Designing a minibinder against a PadR-family regulator

The target is a protein from Bacillota containing the N-terminal domain of a PadR transcription regulator. Its binding site combines a loop with neighboring helical surface.

Target sequence: MIGGSTNLLVLTLLQEQDRYGYEMIKELESRSDRTFLFKEGTLYPVLHKLENNGLVTSYMAKGETGKERKYYKITGKGQKQLAEEKQTWETFSVSVNKVIGGNAHAFS

Starting binder, 70 residues: MSARLRRMFDILFPILMGLNLLYMFYFMLRDRAERAGDRRAARRYQRILDRIDRDIDRASRRYFEVMAMQ

Structure prediction before any mutation:
């Protein structure tokens, strides 16, 4: 589950656009209001595993500062995996909410 | 890749994920302590965060060292 959730987060960012590692760390921190804090030492092994499994590829390109950076790109296999994991998450989330009171009226 | 190297990757990866999860947990605890004005607890949590960060760095280096052995 934890590994699958990390894949979901990273692949979601890469579905939007190609990104380099540090950019992804900052984006996850920002979007989650600091709930998802990935250290560089953890994110790069995740990216390596995704690439090794064929879910992403990488290439070198110049970033905004003109420095060479390693960009990651989601593959077709990665997009398929992402769609499957999104569906799984949606089903799980709905089920959790049914138990804890996910009635929209209850929150209004 | 040899079965031995593959087994080492299978061990190191969950260790890294677990360490990062602990980092997130103690980060939240430190933030709560800071908001509550409990500076002693916040400093204690910061020391734990610093140790976890070092452990992540070591495990990550080991992961890529194993990869380089092929």
């Amino acid at each position: 589950m934890i590994g699958g959730s990390t894949n979901l987060l990273v692949l979601t960012l890469l579905q939007e656009q190609d990104r380099y590692g540090y950019e992804m760390i900052k984006e996850l921190e920002s979007r989650s209001d600091r709930t998802f804090l990935f250290k560089e030492g953890t994110l790069y092994p995740v990216l390596h595993k995704l690439e090794n499994n064929g879910l992403v590829t990488s290439y070198m390109a110049k970033g905004e500062t003109g420095k060479e950076r390693k960009y990651y790109k989601i593959t077709g296999k990665g997009q398929k995996q992402l769609a499957e994991e999104k569906q799984t998450w949606e089903t799980f989330s709905v089920s959790v909410n049914k138990v804890i009171g996910g009635n929209a009226h209850a929150f209004s | 890749m040899s079965a031995r190297l593959r087994r080492m990757f299978d061990i190191l990866f969950p260790i890294l994920m677990g360490l990062n999860l602990l980092y997130m947990f103690y980060f939240m605890l430190r933030d709560r302590a800071e908001r509550a004005g409990d500076r002693r607890a916040a400093r204690r949590y910061q020391r734990i965060l610093d140790r976890i960060d070092r452990d992540i760095d070591r495990a990550s280096r080991r992961y890529f060292e194993v990869m380089a052995m092929q």

The binder's first helix lies along target residues R34 to K49, while its second meets target K39, G41, Y44, P45 and H48. Every structure and outcome here is computed, and nothing is measured. Each step edits the current lead, the best binder so far.

Q: What does F27H+M67E do to the starting design?

A: The pair is predicted to be helpful and becomes the current lead. Binder H27 keeps the contact with target L37 but gives up R34. Binder E67 touches target H48, as methionine does, and adds a hydrogen bond to it. Neither edit can be credited alone.

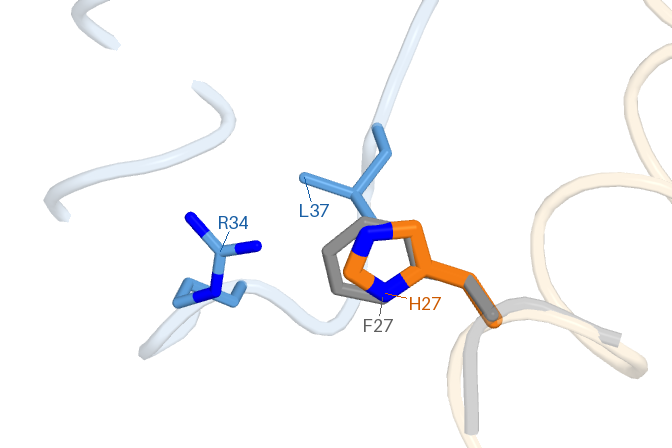
F27H beside target R34 and L37, with the old side chain gray, the new one orange and target residues blue. These views use one predicted model apiece and draw its polar contacts as dashes; the text goes by what most predictions agree on, which may be fewer bonds.

Q: How does N20H fare?

A: It is computed to be strongly unfavorable. Binder N20 hydrogen-bonds to target T42 and the backbone of L37 and K39, and rests against F38. With histidine, no reliable binding arrangement emerges, perhaps because the ring cannot reproduce the small amide's geometry.

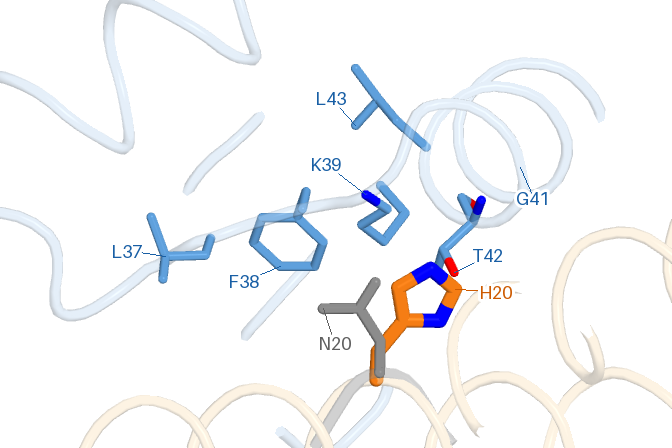
N20H laid onto the earlier design's pose, near target L37, F38, K39 and T42.

Q: What about L16A+L21Y, both in the first helix?

A: This variant underperforms badly in silico, and its placement is uncertain. Binder L16 ordinarily covers target P45, while L21 has no steady partner. Lost nonpolar contact or added bulk could be responsible.

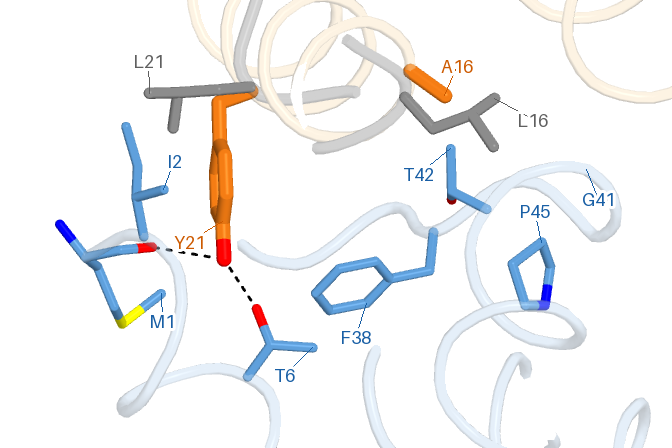
L16A+L21Y with target I2, T6, F38, T42 and P45.

Q: What follows from M24Y+E67Q?

A: The edits are expected to reduce affinity sharply, leaving no dependable model of the complex. Flexible binder M24 fits against target F36 and L37, where a rigid ring may not, although the change opposite target H48 could also matter.

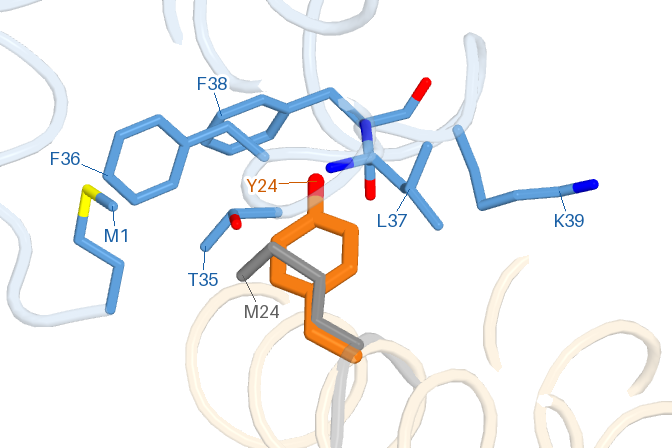
M24Y overlaid on the earlier design's pose, beside target F36, L37 and F38.

Q: What happens with F64L, in the second helix?

A: It is predicted to be very harmful. Binder F64 lies against target Y44, P45 and H48, and the leucine variant cannot be placed with confidence. Since leucine is also hydrophobic, the broad aromatic face is probably what suits this patch of rings.

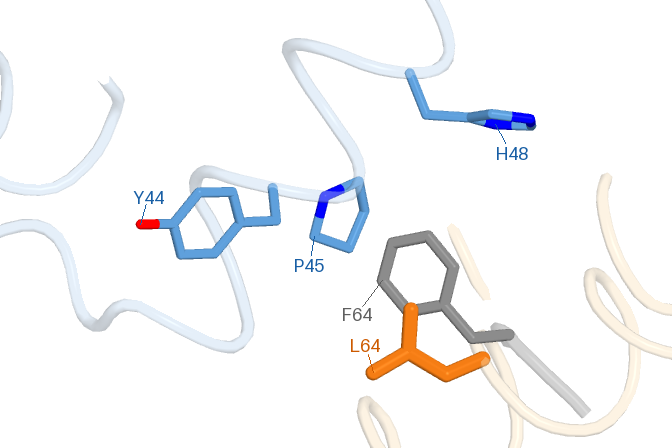
F64L facing target Y44, P45 and H48.

Q: How does M28R+E67S compare?

A: It outperforms the current lead in silico, and both edits carry forward. Binder position 28 has no steady target contact before or after. Serine only grazes target H48, giving up glutamate's hydrogen bond, so the contacts do not explain the gain.

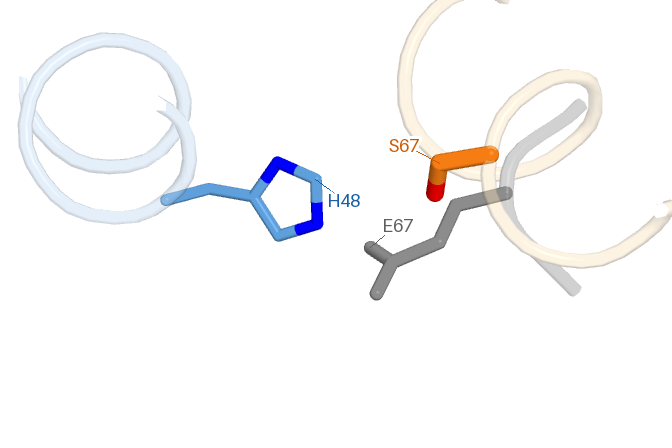
E67S next to target H48.

Q: What is the effect of D53E+I56P?

A: The result is computed to be highly unfavorable, with no trustworthy bound structure. Binder D53 forms a salt bridge with target K39, and I56 touches target K39 and G41. Proline probably disrupts the second helix, though the longer acid may also fit poorly.

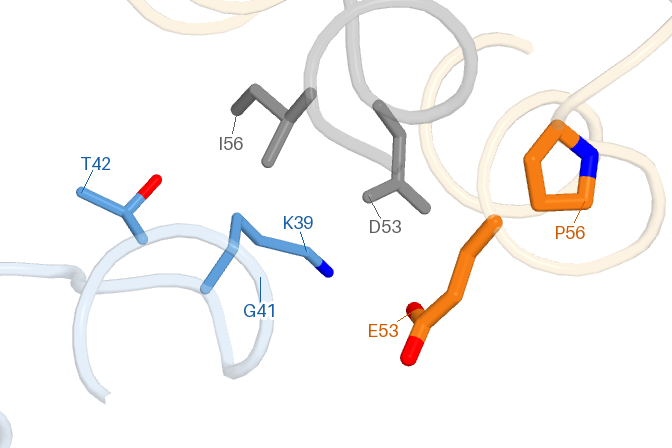
D53E+I56P laid onto the earlier design's pose, with target K39, G41 and T42.

Q: And M17D+N20Y?

A: This pair is expected to reduce affinity greatly, and its binding mode is unresolved. Binder M17 sits against target I2, T42 and V46, a largely nonpolar place to bury a charge. Tyrosine also removes the hydrogen-bonding amide of binder N20. Either change might suffice.

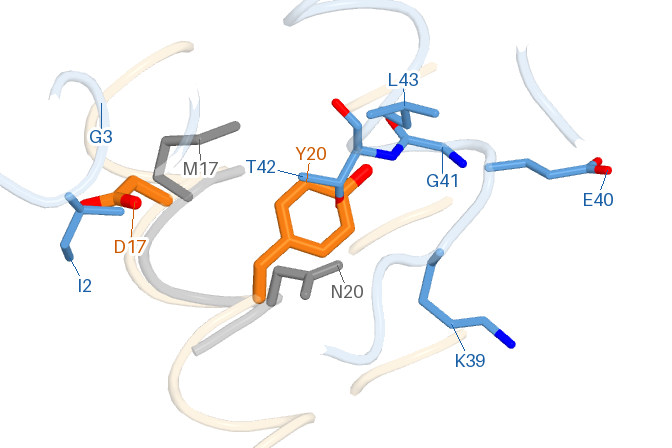
M17D+N20Y overlaid on the earlier design's pose, near target I2, K39 and T42.

Q: What comes of exchanging aromatics, with F13W+Y63F?

A: The exchange is predicted to be very harmful. Binder W13 retains the contacts with target P45, V46 and K49. Binder F63 still touches target P45 and H48 but cannot hydrogen-bond to H48, which bonds to binder S67 instead. The missing hydroxyl is a plausible cause, as is tryptophan's bulk.

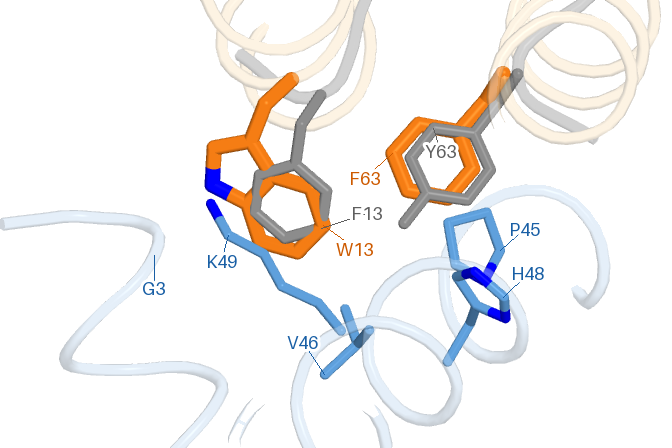
F13W+Y63F with target P45, V46, H48 and K49.

Q: What does N20E do?

A: It underperforms by a wide margin in silico, with no clear placement on the target. Glutamate is longer than asparagine and, when charged, cannot donate hydrogen bonds. Together with the histidine result, this suggests that the target loop favors a compact group that both donates and accepts.

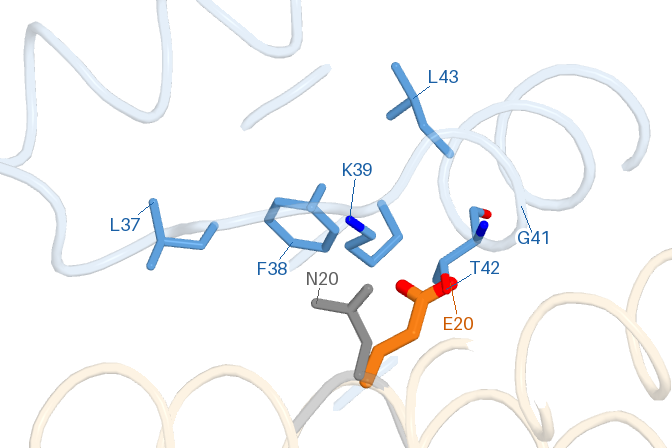
N20E laid onto the earlier design's pose, beside target L37, F38, K39 and T42.

Q: How about L16Q?

A: Glutamine is computed to be strongly unfavorable, and its contacts cannot be read reliably. Binder L16 offers a nonpolar surface to the ring of target P45. A need for that surface would fit both this result and the earlier pair containing alanine.

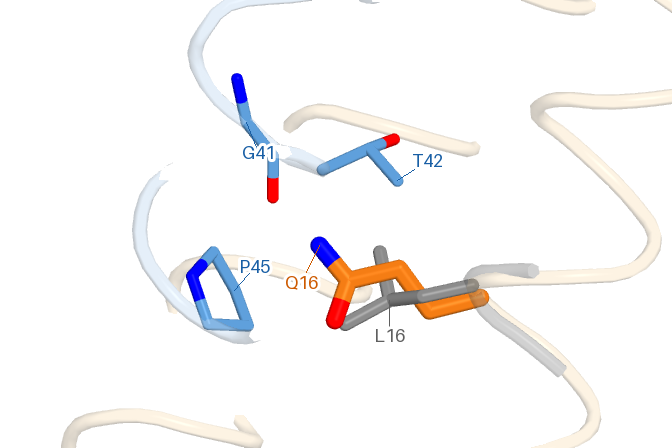
L16Q overlaid on the earlier design's pose, near target G41, T42 and P45.

Q: Where does Y23L leave the design?

A: The edit is predicted to be harmless but brings no clear gain, so the current lead keeps tyrosine. Either side chain leans on target K39. Binder N20 loses its hydrogen bond to that residue's backbone while binder I56 gains contact with target T42, changes that may offset each other.

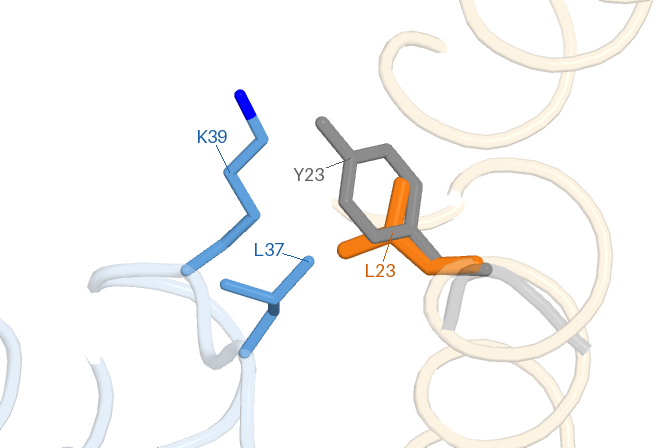
Y23L beside target L37 and K39.

Q: What happens with M17W+M24V?

A: The combination is expected to reduce affinity severely, and no convincing complex results. Tryptophan may crowd target I2, T42 and V46, while valine, short and less suited to helices, may not reach target F36 and L37. Their effects cannot be separated.

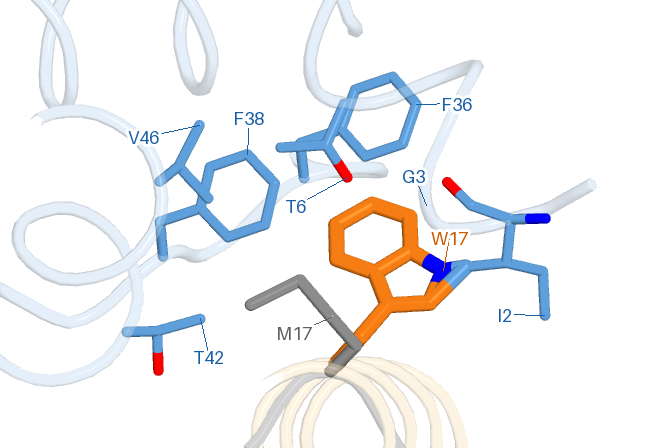
M17W among target I2, T6, F38, T42 and V46.

Q: How does F13V+F64L turn out?

A: In silico, it underperforms heavily. Binder V13 reaches target K49 but no longer P45 or V46, and binder L64 has no steady hold on the target. Binder M17 gains a contact with target T6, apparently too little to compensate. Since F64L alone is already very unfavorable in prediction, valine's share is unclear.

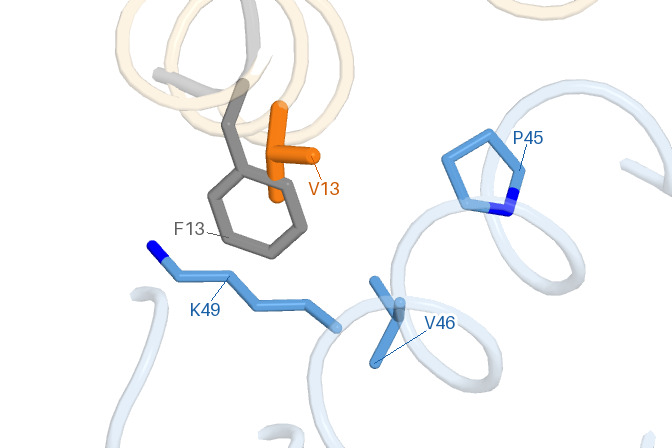
F13V opposite target P45, V46 and K49.

Q: What about F9L?

A: It is computed to be favorable and joins the current lead. Binder F9 touches target H48 in the preceding lead, whereas leucine makes no steady target contact. Removing the ring might ease crowding around H48, but the contacts alone do not explain the benefit.

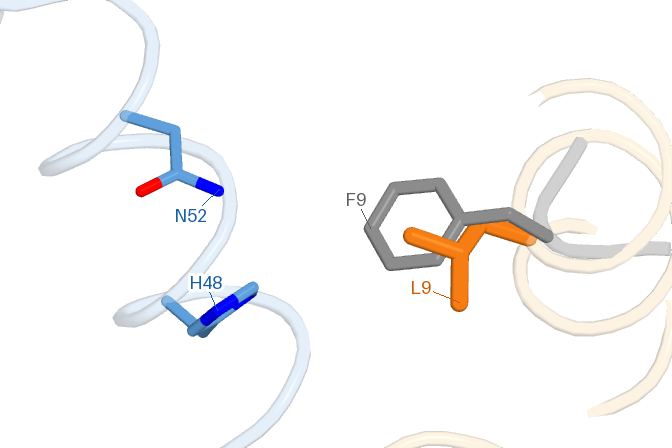
F9L near target H48 and N52.

Q: What does S67E do in this background?

A: Restoring glutamate is predicted to be harmful, so serine stays. Binder E67 turns a glancing touch on target H48 into close contact and a hydrogen bond, but binder Y63 loses both its bond and its contact with H48. The two may compete here, although no such loss accompanies glutamate in the first step.

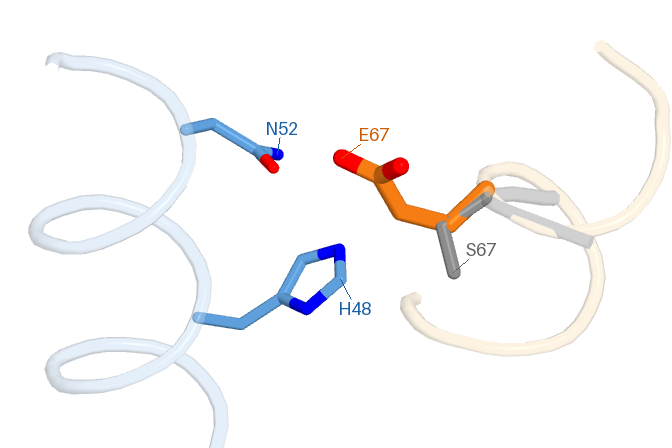
S67E with target H48 and N52.

Q: And what of F64R+S67E?

A: The pair underperforms in silico and is not kept. Binder R64 holds target Y44 but loses P45 and H48, while binder E67 hydrogen-bonds to Y44 and H48. Binder L16 and I56 gain contact with target T42, and binder Y63 with target Y44, but binder S60 loses its bond to the target G41 backbone. The new contacts apparently do not repay the losses.

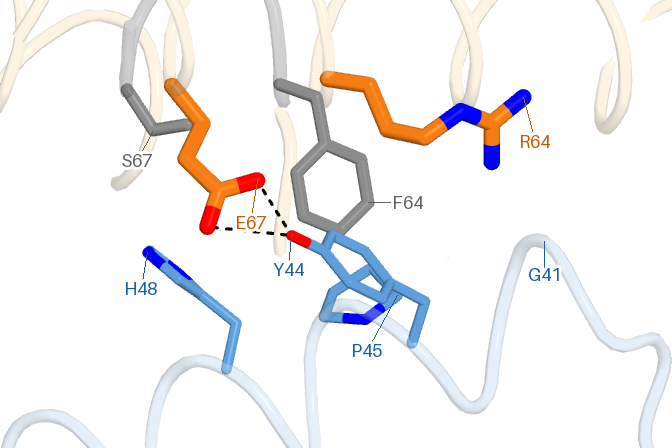
F64R+S67E beside target G41, Y44, P45 and H48.

The best design carries F9L+F27H+M28R+M67S relative to the start, which it far outperforms in silico, and its interface is modelled with confidence.

Final sequence: MSARLRRMLDILFPILMGLNLLYMFYHRLRDRAERAGDRRAARRYQRILDRIDRDIDRASRRYFEVSAMQ

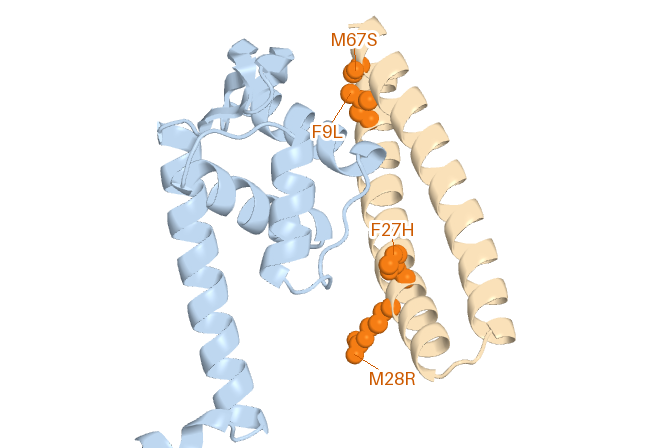
The whole final complex, with the target pale blue, the binder pale orange and side chains that differ from the start as orange spheres.

The predictions favor a binder that covers the target helix around P45 and V46 with nonpolar side chains and meets the adjoining loop with precise hydrogen bonds. Single edits give the clearest evidence, supporting asparagine at binder position 20, leucine at 16 and phenylalanine at 64. Paired edits suggest, less directly, keeping binder F13, flexible methionines at 17 and 24, D53 and I56 against target K39, and binder Y63 bonded to target H48. In the final model, binder S60 also bonds to the target G41 backbone, and binder D31 forms a salt bridge with target R34, despite the like charge of binder R30 nearby.

At the binder's edges, position 23 accepts leucine or tyrosine, leucine is preferred to phenylalanine at 9, and serine to glutamate at 67. The predictions argue against larger or charged residues at 20, against shrinking the side chains around target P45 or making them polar, and probably against proline within a helix. They also caution against gaining one hydrogen bond at the cost of an existing one.